# Editing a nanobody against an MJ1316 domain protein

The starting design is a 123-residue nanobody (VHH). Its target is an MJ1316 RNA cyclic group end recognition domain-containing protein from the TACK group, possibly just one domain of it.

Target: MKKAKVGSLVKNNTIAGILNKIKWSGEDLRSYAIVVVDRVSPTGIKEIPLSNNIAIKKDRLVVNEKVVIPIHRVVAVKKDGEVIWSRKTV

Starting nanobody: QVQLVESGGGLVQAGGSLRLSCAASGATDGILLLTWFRQAPGKEREFVAAVTWSGIVLTYLPSVKGRFTISRDNAKNTVYLQMSSLKPEDTAVYYCGGLSLDEESGRLRYPYWGQGTQVTVSS

Numbering runs sequentially along each chain, without an antibody scheme. Every structure and binding effect here is computed, not measured.

The binder's CDR3 lies against target strands: L99 and Y110 meet I45, L101 and L108 meet V83, and G106 forms a backbone hydrogen bond with V83. In CDR1, L32 rests on the target's S86 and K88. CDR2's L58 and framework F47 cover target V37, while the binder's T59, Y60 and P62 gather around target R39.

Each candidate is made from the incumbent, the best design so far, and compared with it. All edits are to the binder.

## 1. L58G

L58G is predicted to destabilize the complex greatly, so the starting design stays. The leucine lay against target V37, and with glycine no reliable binding mode emerges. Removing the side chain probably uncovers the valine and loosens CDR2.

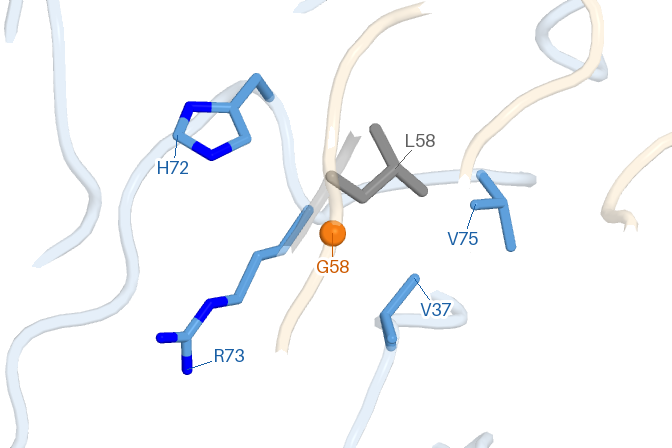
L58G near target V37, H72, R73 and V75, with the old side chain in gray, the new in orange and target residues in blue. Only one of the repeated predictions is pictured each time, with dashes for its possible hydrogen bonds; some don't hold up in repeat predictions, and the text doesn't count them.

## 2. Y110H

With Y110H the modelled interaction gets stronger, and this candidate becomes the incumbent. Tyrosine touched target I45, whereas histidine has no lasting partner. Nearby, binder R107 gains a hydrogen bond to the target's D80 backbone and contacts with G81 and E82. The benefit may be indirect, through CDR3 settling differently.

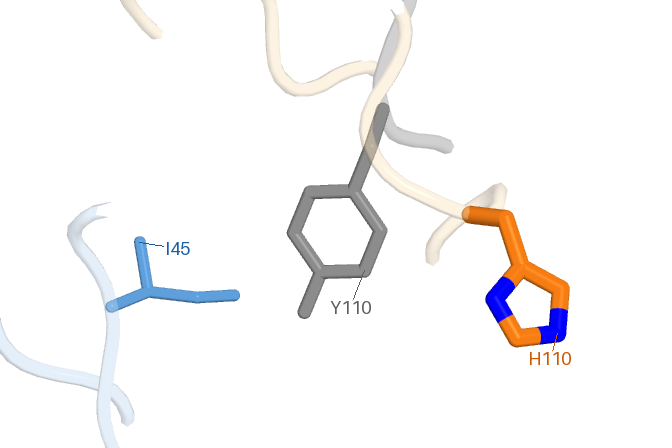
Y110H beside target I45.

## 3. L32N/R107H

L32N/R107H is predicted to destabilize the complex severely and is dropped. L32 rested on target S86 and K88, and R107 hydrogen-bonded to the backbone of D80 and G81. The candidate's placement is uncertain. Either lost nonpolar surface at 32 or shorter reach at 107 could be responsible.

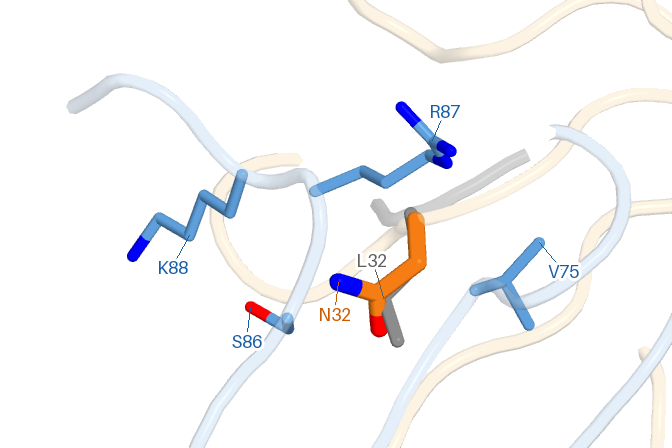
L32N laid onto the earlier pose, near target S86, R87 and K88.

## 4. L32F/G106P

The modelled interaction gets much weaker with L32F/G106P, and the incumbent stands. No dependable pose results. Phenylalanine may crowd the target's S86 and K88, while proline lacks an amide hydrogen and could disrupt G106's backbone pairing with target V83. The two effects cannot be separated.

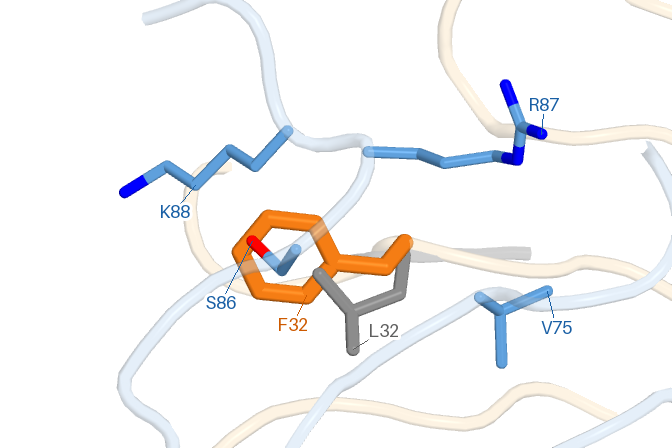
L32F laid onto the earlier pose, near target S86, R87 and K88.

## 5. L99Y

L99Y is predicted to destabilize the complex sharply and is discarded. Leucine made a nonpolar contact with target I45, and the tyrosine version has no well-defined placement. A long ring with a polar tip probably fits this spot poorly.

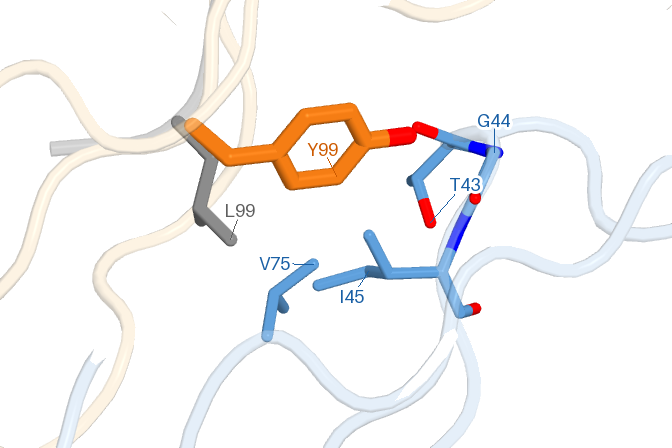
L99Y laid onto the earlier pose, near target T43, G44, I45 and V75.

## 6. G30N/L108F

G30N/L108F makes the modelled interaction far weaker, leaving the incumbent in place. N30 only grazes target K88, as glycine did. F108 keeps leucine's contacts with target V35 and V83 and adds A76 and K78. Elsewhere, binder L32 gains target V75 and R87, while binder L58 loses H72. These contacts do not explain so large a decline.

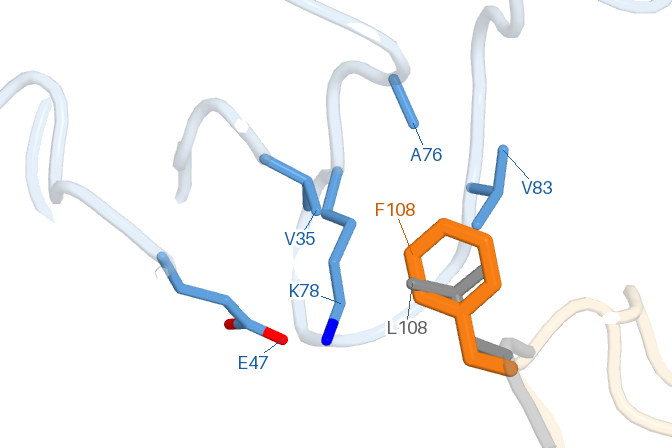
L108F among target V35, A76, K78 and V83.

## 7. L32T/S54T

For L32T/S54T the prediction is a heavily destabilized complex, so neither edit is kept. L32 lay on target S86 and K88, whereas S54 only brushed T89. The new pose is unresolved. Every replacement of L32 so far has fared badly, hinting that leucine suits the site, though each came with a second edit.

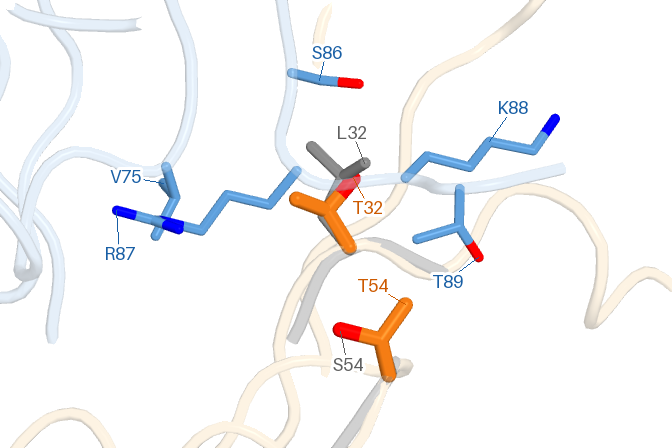
L32T/S54T laid onto the earlier pose, near target S86, K88 and T89.

## 8. G30P

G30P is predicted to destabilize the complex and is set aside. Glycine's faint contact with target K88 gives way to proline resting on T89, while binder L32 and L33 pick up target V75 and V37, respectively. The added contacts do not account for the result; proline may strain CDR1.

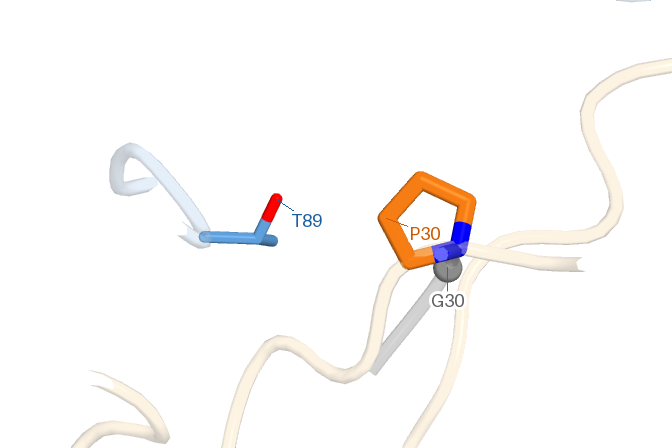
G30P near target T89, with the old binder laid onto the new pose.

## 9. T59P/G106Y

With T59P/G106Y the modelled interaction weakens drastically, and the incumbent holds. T59 hydrogen-bonded to target R39 and R73, and G106 paired with the V83 backbone. The candidate cannot be placed reliably. Proline removes the threonine hydroxyl, and tyrosine adds bulk where the chains approach closely, so either could be at fault.

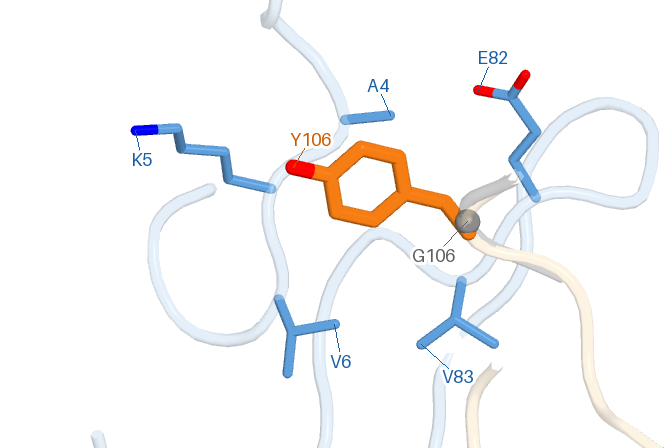
G106Y near target A4, E82 and V83.

## 10. L58T/E103R

L58T/E103R is predicted to stabilize the complex and becomes the incumbent, retaining H110. T58 preserves leucine's contacts with target V37 and H72, including the backbone hydrogen bond to H72, and adds R73. At 103, a salt bridge to target K88 is exchanged for hydrogen bonds to T89 and the V90 backbone.

Elsewhere, binder L32 reaches target T89, L33 moves from V75 to V37, and framework R45 bonds to the P42 backbone. Binder T59 and R107 lose their hydrogen bonds to R39 and D80, respectively. Threonine may suit a partly polar site, and arginine may secure the target's C-terminal end, but neither alone can be credited.

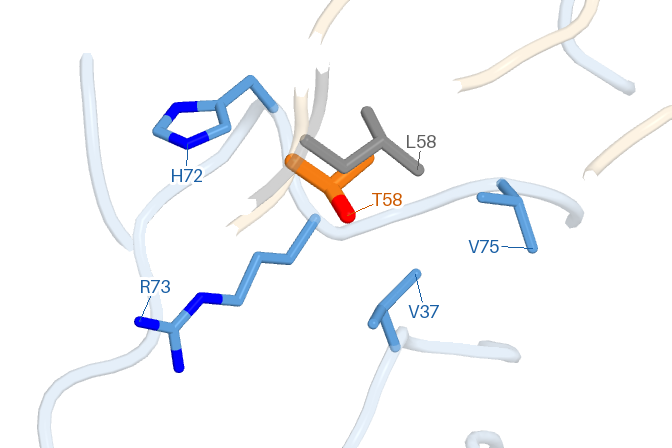
L58T beside target V37, H72 and R73.

## 11. A50K

A50K makes the modelled interaction much weaker and is not kept. Alanine made only light contact with target V37, and with lysine no credible pose is found. There is probably little room for a long, charged side chain beside that valine.

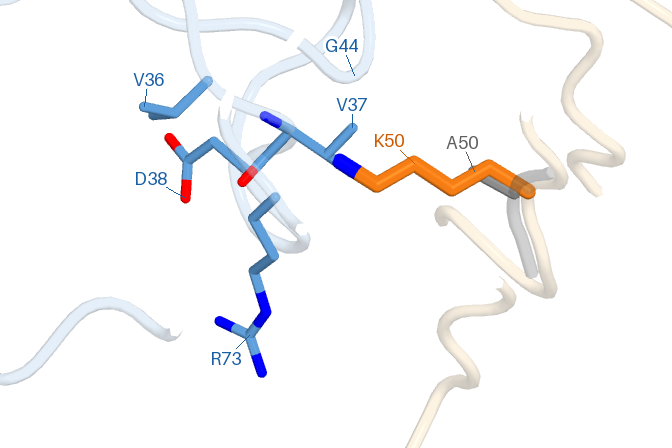
A50K laid onto the earlier pose, near target V37, D38 and R73.

## 12. E104W/P111N

E104W/P111N is predicted to destabilize the complex substantially, so the incumbent remains. Neither residue at 104 has a consistent partner, and N111 loses proline's contact with target T43. The binder shifts: H110 bonds to the T43 backbone and T59 meets V37, but L32, W53 and I56 release target T89, V90 and R87, respectively. Proline may have helped hold CDR3 in shape, though tryptophan could also contribute to the decline.

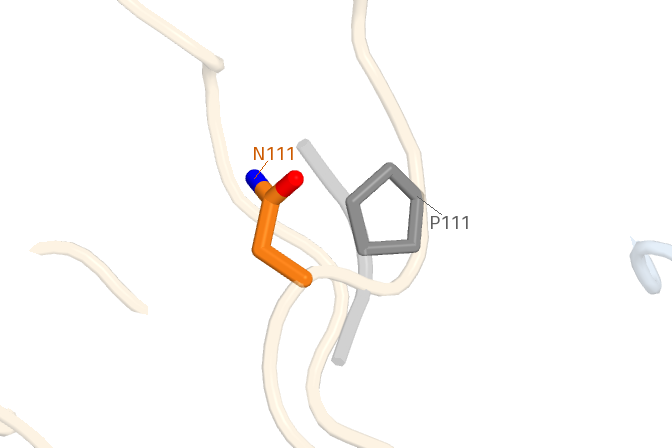
P111N with the old binder laid onto the new pose and no target residue close enough to draw.

## 13. T58V/R107S

The modelled interaction gets weaker with T58V/R107S, and both edits are dropped. V58 keeps target V37, R73 and the backbone bond to H72, but no longer nestles against H72. S107 loses arginine's hold on target G81. Binder T59 switches its hydrogen bond from R73 to R39, Y60 loses its bond to R39, and I56 leaves R87. The missing hydroxyl, the missing arginine or both may matter.

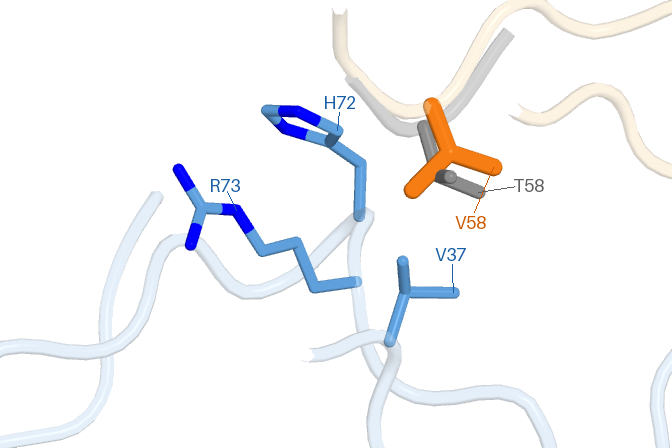
T58V beside target V37, H72 and R73.

## 14. R103I

R103I is predicted to destabilize the complex, and arginine stays. Isoleucine cannot make the side-chain hydrogen bonds to target T89 and V90, and finds no lasting contact. Binder T59 gains V37, but L32, W53 and I56 lose their partners in the target's tail. This single edit suggests that R103 helps organize that region.

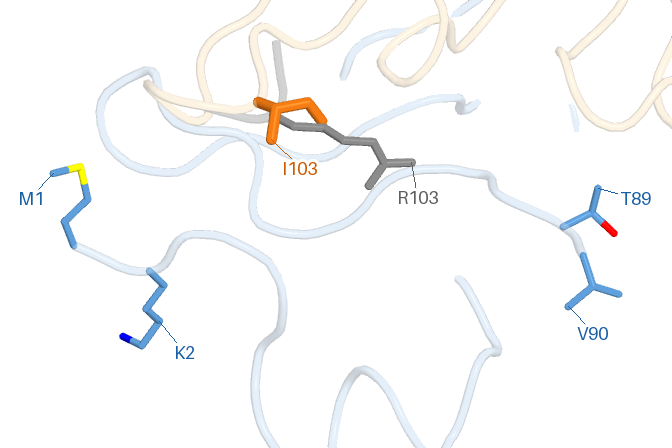
R103I near target T89 and V90.

## 15. L101N/L108G

L101N/L108G weakens the modelled interaction greatly and is rejected. Both leucines covered target V83, and L108 also met V35. Without them the pose is indeterminate, plausibly because this hydrophobic patch loses its cover, although each edit's share is unknown.

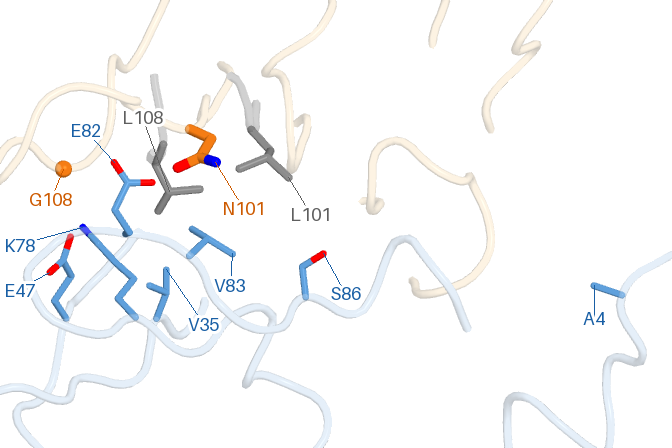
L101N/L108G near target V35, V83 and S86.

## 16. T58E

T58E is predicted to destabilize the complex strongly, so threonine is retained. Glutamate still touches target V37 and hydrogen-bonds to H72, but threonine's backbone bond and close fit against H72 and R73 are gone. Binder I56 also loses R87. Despite the basic neighbours, placing a charge beside V37 is probably costly.

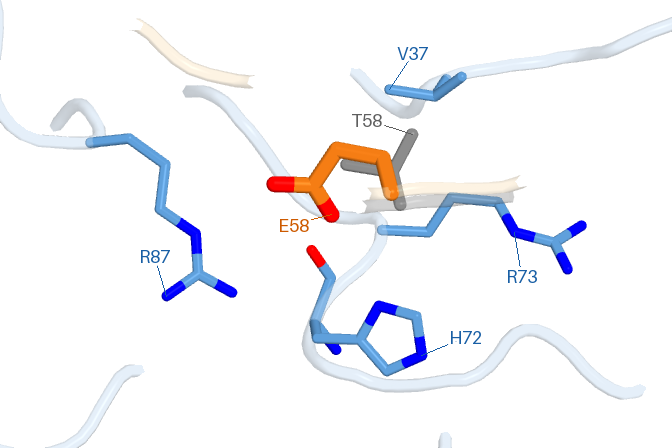
T58E near target V37, H72, R73 and R87.

## What the target wants

The best design is candidate 10, carrying L58T/E103R/Y110H. Its modelled interaction is far stronger than the starting design's, and its interface is predicted with confidence.

Final nanobody: QVQLVESGGGLVQAGGSLRLSCAASGATDGILLLTWFRQAPGKEREFVAAVTWSGIVTTYLPSVKGRFTISRDNAKNTVYLQMSSLKPEDTAVYYCGGLSLDRESGRLRHPYWGQGTQVTVSS

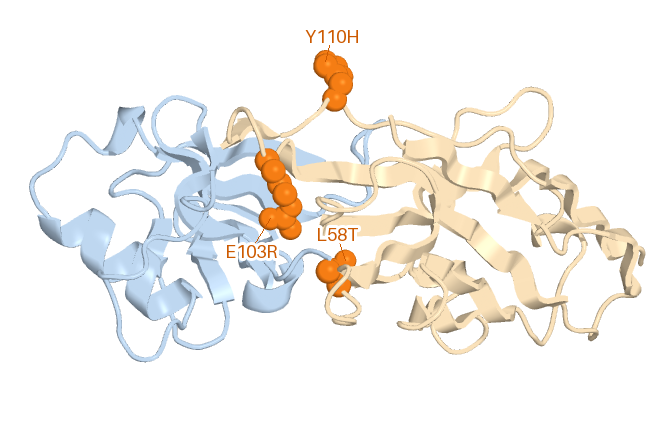
The final complex, with the target pale blue, the binder pale orange and side chains that differ from the start as orange spheres.

The predictions favor medium-sized aliphatic side chains on the target's strands: binder L99 on I45, L101 and L108 around V83, and L32 by S86. Around target V37, they favor a small residue at binder position 50 and an uncharged side chain at 58, with threonine in the best design.

At the edges, they favor hydrogen-bonding side chains: binder R103 for target T89 and V90, R107 for the G81 backbone, and T59 for R73. Histidine is preferred to tyrosine at 110, despite having no steady contact. G106, paired with target V83, and P111, against T43, appear worth preserving, though like L32, T59, L101, R107 and L108 they were changed only in double edits.

The predictions argue against lysine at 50, glycine or glutamate at 58, tyrosine at 99, isoleucine at 103 and proline at 30. Extra contacts alone are no sign of a stronger modelled complex.